# Swapping side chains on a nanobody against tubulin-specific chaperone A

The target, tubulin-specific chaperone A: MDLKRQVKVKTGVVKRLRKELAMYEQEKIQNDKRVEDMKASGADTYDVRQAERVADESAMMIPDCKVRFEAAIVDLQNLTDAEKENEEINGTEEFKLALEALEG

The starting nanobody: EVQLLESGGGEVQPGGSLRLSCAASGFTFELYTLSWYRQAPGKQREWVSEIDLDSITYYAESVKGRFTISRDNAKNTLYLQMSSLRAEDTAVYYCAKVELGPGGELYEHWGQGTLVTVKP

The site is a helical surface rich in positive charge. The target's Arg5, Lys8, Lys15 and Lys19 form salt bridges with acidic residues in the nanobody's CDR2 loop. CDR1 lies against the target's Arg16, while CDR3 leucines cover its hydrophobic Val9 and Val13.

Every swap is in the nanobody, and numbering runs sequentially along each chain rather than by an antibody scheme. All structures and changes in binding here are computed, not measured.

## Leu53 to Tyr

Swapping leucine 53 to tyrosine decreases predicted affinity. The leucine rests against the target's Lys15, Arg16 and Lys19. A bulky ring may fit poorly there, though the mutant has no reliable pose to confirm it. The starting sequence remains the working design.

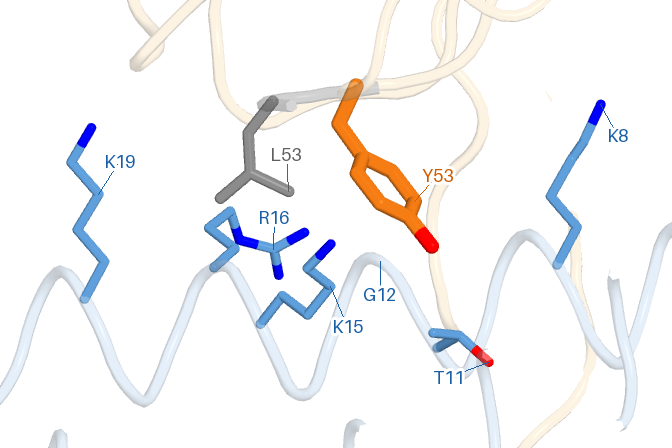
Leucine 53 (old side chain, gray) to tyrosine (new, orange), beside Lys15, Arg16 and Lys19 (target, blue). Dashes in these pictures mark polar contacts in a single prediction; the discussion ignores those that don't recur across predictions.

## Tyr32 to Trp

Predicted affinity increases with tyrosine 32 to tryptophan, and this mutant becomes the working design. The CDR1 residue gives up a hydrogen bond to the target's Arg16 but stays against it, perhaps offering the arginine a broader aromatic face. Elsewhere, the nanobody's Glu108 gains a salt bridge to the target's Arg5.

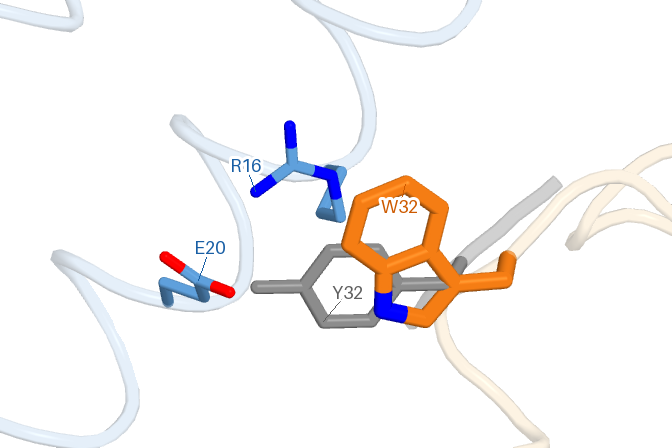
Tyrosine 32 to tryptophan, with the target's Arg16 and Glu20.

## Trp32 to Tyr, Asp54 to Glu

Together, tryptophan 32 to tyrosine and aspartate 54 to glutamate decrease predicted affinity sharply. Asp54 pairs with the target's Lys15 and Lys19, and a longer acid might misplace that charge. With paired swaps and an uncertain pose, however, the cause stays open.

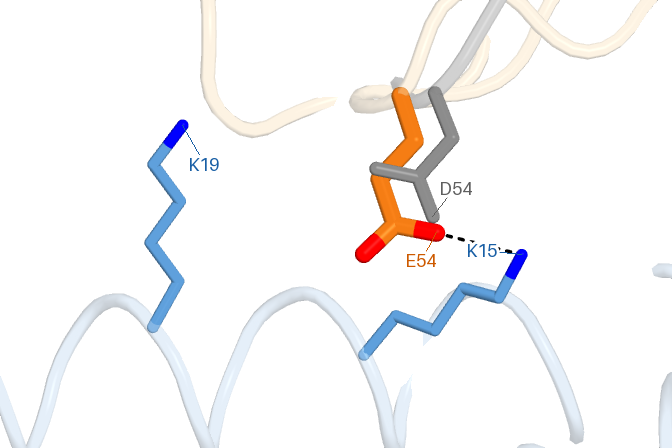
Aspartate 54 to glutamate, with the target's Lys15 and Lys19.

## Trp32 to Glu, Asp52 to Gln

A large decrease in predicted affinity follows tryptophan 32 to glutamate plus aspartate 52 to glutamine. The mutant cannot be placed with confidence. It lacks both the ring that meets the target's Arg16 and the charge that pairs with its Lys15, and either loss could matter.

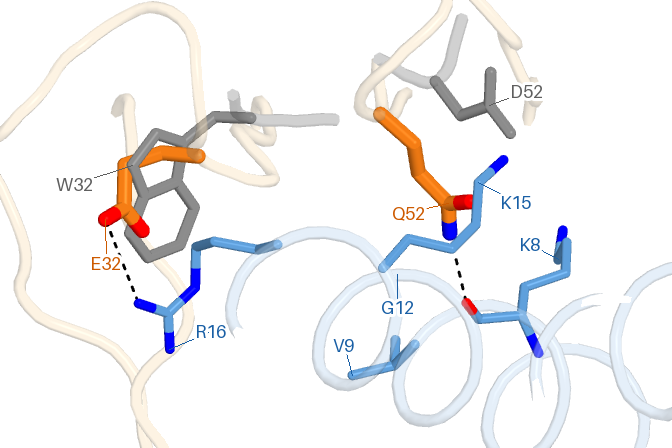
Aspartate 52 to glutamine and tryptophan 32 to glutamate, near the target's Lys8, Lys15 and Arg16.

## Tyr58 to Met, Leu106 to Ile

Combining tyrosine 58 to methionine with leucine 106 to isoleucine greatly increases predicted affinity, and both swaps join the working design.

Tyr58 touches the target's Lys8 and Glu94, whereas methionine lies along Lys4, Arg5 and Lys8, whose long carbon stems may suit a flexible, nonpolar chain. Residue 106 keeps the target's Val9 and trades Met1 and Arg5 for Gln6. The salt bridge to the target's Lys8 also passes from the nanobody's Glu50 to its Asp52. Neither swap can be credited alone.

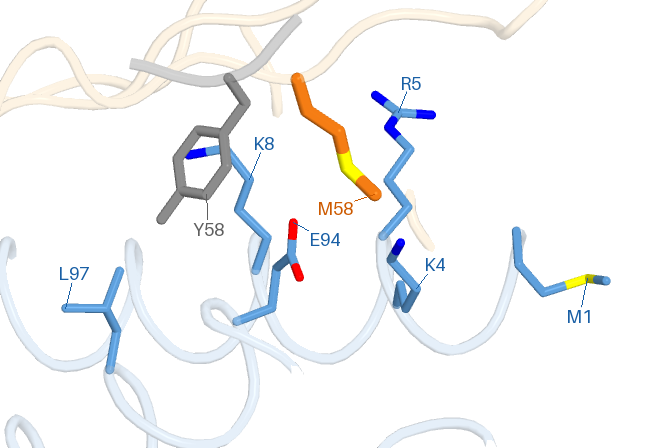
Tyrosine 58 to methionine, with the target's Lys4, Arg5, Lys8 and Glu94.

## Ile106 to Arg

Changing isoleucine 106 to arginine decreases predicted affinity. The side chain leaves the target's Gln6 and Val9 for Met1 and brings a positive charge near Arg5. Repulsion and lost hydrophobic packing are both plausible costs.

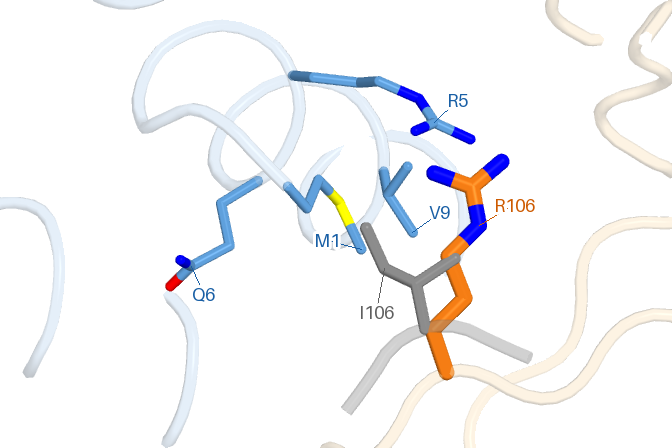
Isoleucine 106 to arginine, with the target's Met1, Arg5, Gln6 and Val9.

## Thr57 to Val, Val98 to Lys

Predicted affinity falls steeply with threonine 57 to valine and valine 98 to lysine. Position 57 has little target contact before or after, so suspicion falls on Lys98, which loses the target's Val9 and sits near its positive Arg5. That arginine also loses its salt bridge with the nanobody's Glu50.

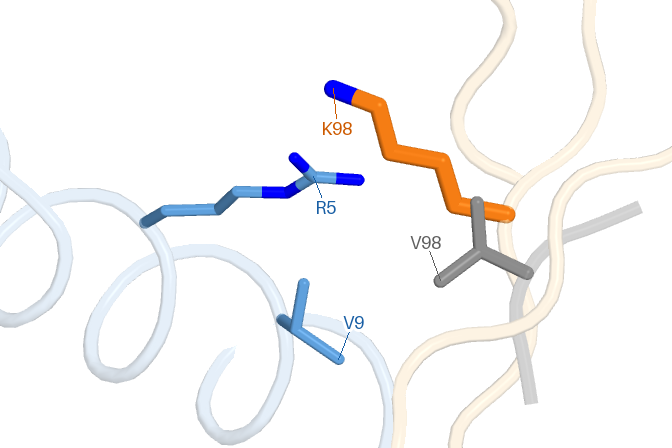
Valine 98 to lysine, with the target's Arg5 and Val9.

## Trp32 to Tyr, Leu53 to Lys

The mutant carrying tryptophan 32 to tyrosine and leucine 53 to lysine has much lower predicted affinity. Tyr32 recovers its hydrogen bond to the target's Arg16. Lys53 loses the target's Lys19 and stays beside Lys15, which no longer pairs with the nanobody's Asp52. The added positive charge may upset this network.

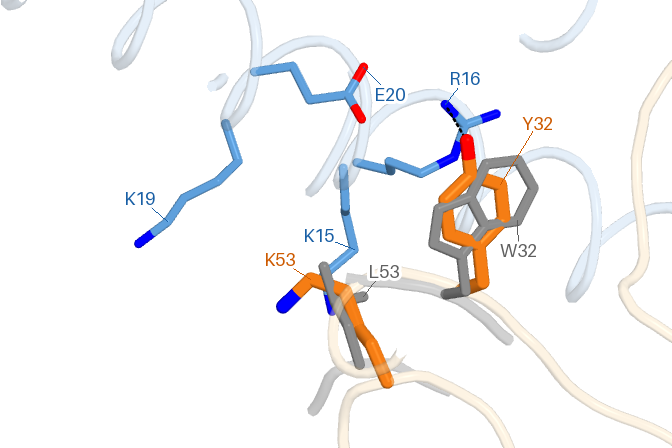
Leucine 53 to lysine and tryptophan 32 to tyrosine, near the target's Lys15, Arg16 and Lys19.

## Asp54 to Tyr, Glu108 to Asp

With aspartate 54 to tyrosine and glutamate 108 to aspartate, predicted affinity decreases. Each swap costs a salt bridge: neutral Tyr54 merely leans on the target's Lys15, and the shorter Asp108 hardly reaches the target's Arg5. Reach may matter as well as charge.

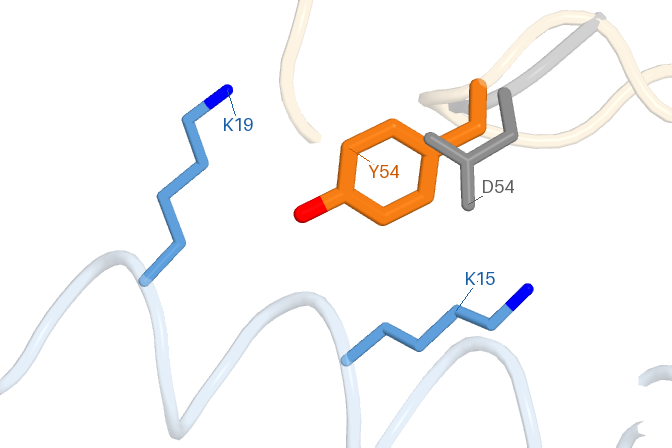
Aspartate 54 to tyrosine, with the target's Lys15 and Lys19.

## Leu53 to Lys

On its own, leucine 53 to lysine decreases predicted affinity heavily. No dependable pose emerges, but a positive charge between the target's Lys15 and Lys19 would probably be repelled. This swap could by itself account for the earlier loss alongside Tyr32.

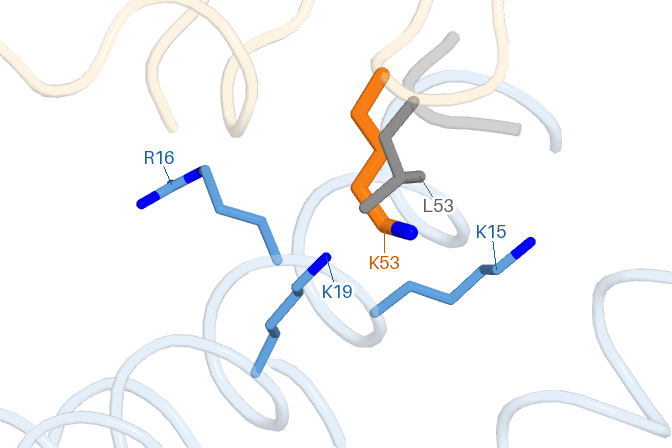
Leucine 53 to lysine, with the target's Lys15, Arg16 and Lys19.

## Glu50 to Trp, Glu108 to Trp

Swapping glutamate 50 to tryptophan and glutamate 108 to tryptophan brings a large drop in predicted affinity. In the working design, both acids form salt bridges with the target's Arg5. The mutant's pose is unresolved, but bulky neutral rings cannot supply those charges and may crowd the arginine.

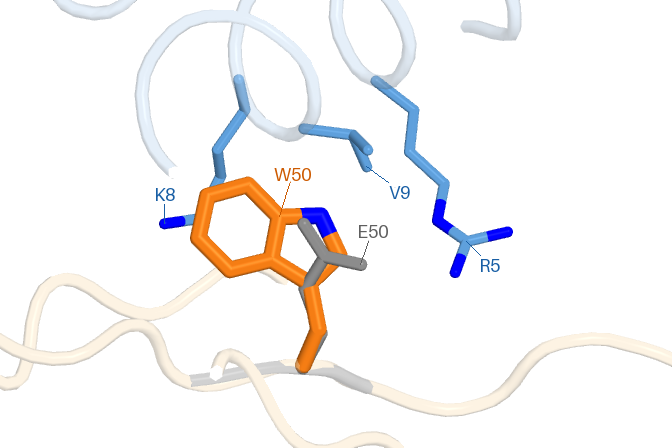
Glutamate 50 to tryptophan, laid onto the working design's pose beside the target's Arg5, Lys8 and Val9.

## Leu31 to Ser, Leu100 to Ile

Predicted affinity decreases when leucine 31 to serine accompanies leucine 100 to isoleucine. The small serine keeps the target's Arg16 but loses Lys19. Ile100 stays on the target's Val13 while shifting from Lys10 to Val9. Either packing change could be responsible.

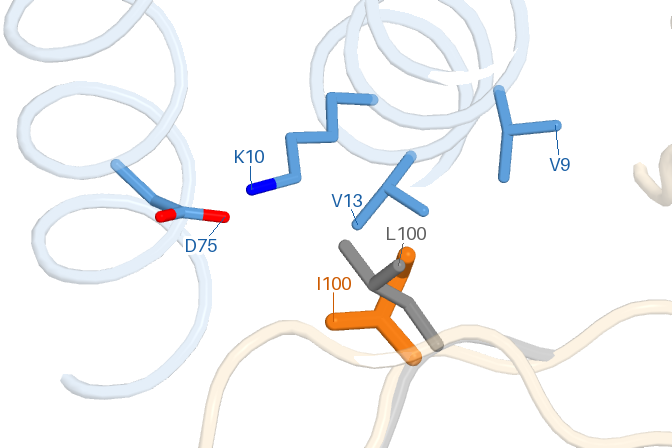
Leucine 100 to isoleucine, with the target's Val9, Lys10 and Val13.

## Leu31 to Arg, Leu53 to Ile

Pairing leucine 31 to arginine with leucine 53 to isoleucine strongly decreases predicted affinity. Between them, the leucines cover the target's Lys15, Arg16 and Lys19. Arginine may be repelled, and isoleucine's branching may fit less well, but there is no trustworthy pose to check.

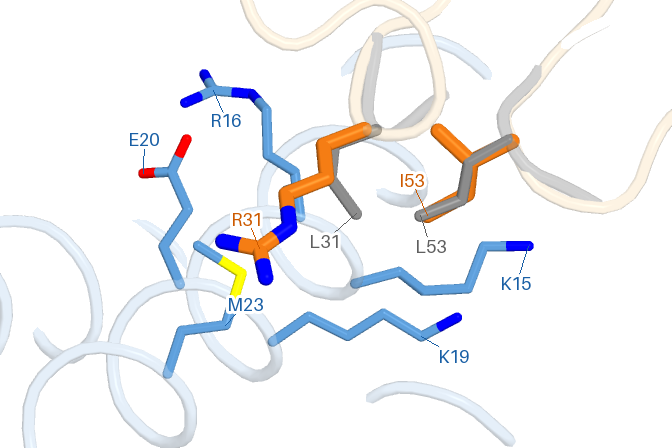
Leucine 31 to arginine and leucine 53 to isoleucine, laid onto the working design's pose near the target's Lys15, Arg16 and Lys19.

## Leu31 to Gln, Asp52 to Trp

Leucine 31 to glutamine, together with aspartate 52 to tryptophan, lowers predicted affinity. The nanobody adopts a different pose: Gln31 hydrogen-bonds to the target's Arg5, and Trp52 meets the target's Ala71, Ala72 and Asp75. Losing the salt bridges to the target's Lys8 and Lys15 may help dislodge it.

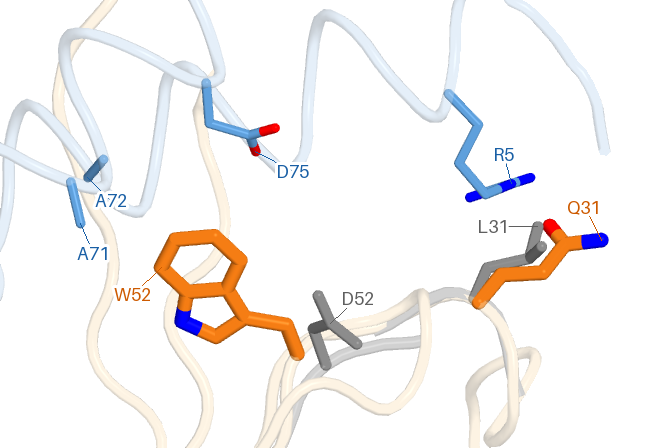
Leucine 31 to glutamine and aspartate 52 to tryptophan, with the old binder laid onto the new pose by the target's Arg5, Ala71, Ala72 and Asp75.

## Leu100 to Asp, Ile106 to Phe

Predicted affinity holds roughly steady with leucine 100 to aspartate and isoleucine 106 to phenylalanine, so neither is kept. Asp100 retains the target's Val13 and adds a salt bridge to its Arg16. Phe106 spreads over the target's Met1, Val9 and Lys10, while the nanobody's Val98 loses contact with Val9. Gains and losses may cancel.

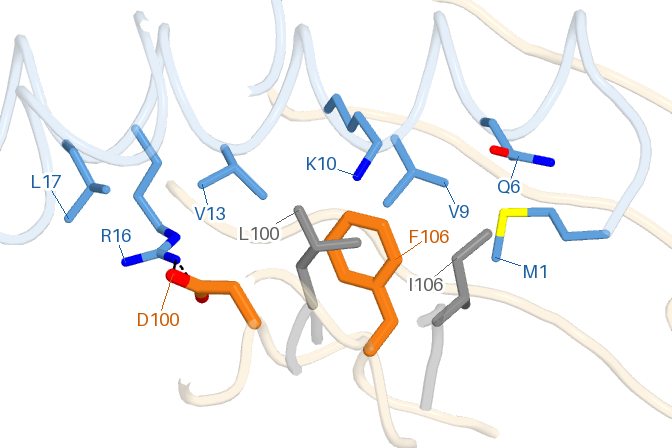
Isoleucine 106 to phenylalanine and leucine 100 to aspartate, near the target's Met1, Val9, Lys10, Val13 and Arg16.

## Trp32 to Tyr

Reverting tryptophan 32 to tyrosine leaves predicted affinity about unchanged, and the working design keeps tryptophan. Both rings lie against the target's Arg16, with tyrosine adding a hydrogen bond. Tryptophan's earlier advantage therefore seems to depend on the surrounding sequence.

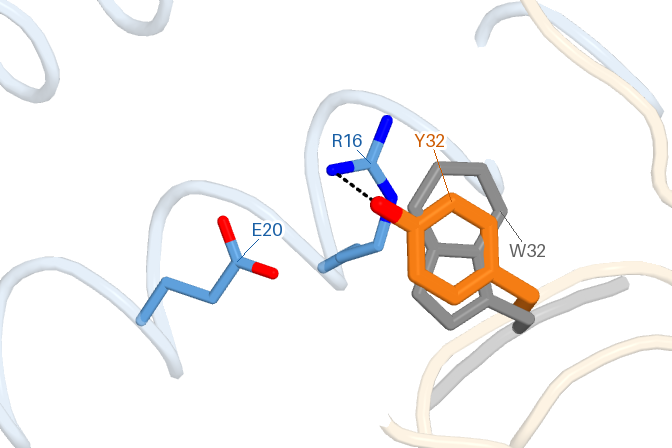
Tryptophan 32 to tyrosine, with the target's Arg16 and Glu20.

## What this target wants

The best design overall: EVQLLESGGGEVQPGGSLRLSCAASGFTFELWTLSWYRQAPGKQREWVSEIDLDSITMYAESVKGRFTISRDNAKNTLYLQMSSLRAEDTAVYYCAKVELGPGGEIYEHWGQGTLVTVKP

It carries tyrosine 32 to tryptophan, tyrosine 58 to methionine and leucine 106 to isoleucine. Its predicted affinity is far above the start's, and its interface is modelled with moderate confidence.

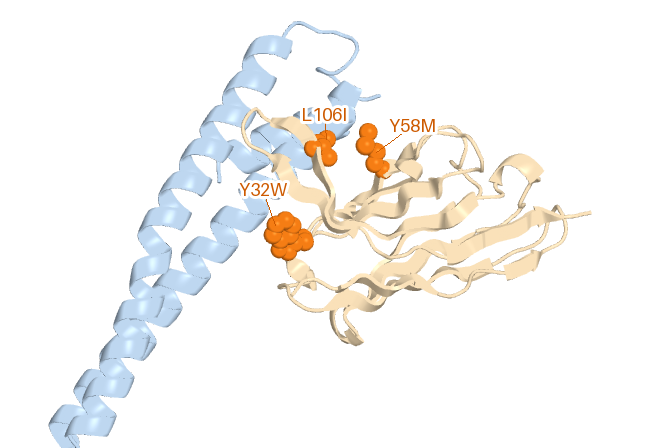
The final complex, with the target pale blue, the nanobody pale orange and the changed side chains as orange spheres.

The predictions favor acids that can reach the target's positive charges: nanobody Glu50 and Glu108 for target Arg5, Asp52 for target Lys8 and Lys15, and Asp54 for target Lys15. They also favor nonpolar side chains along the target's lysines and arginines, supplied by Leu31, Leu53 and Met58, and an aromatic ring at 32 against its Arg16. In CDR3, Val98, Leu100 and Ile106 cover the target's Val9 and Val13, although aspartate at 100 with phenylalanine at 106 is tolerated.

Many of these preferences rest on paired swaps, including the warning against replacing the acids with neutral or bulky residues. The most consistent thing to avoid is added positive charge at the interface: lysine at 53 and arginine at 106 each decrease predicted affinity alone, and the mutants containing Arg31 or Lys98 point the same way.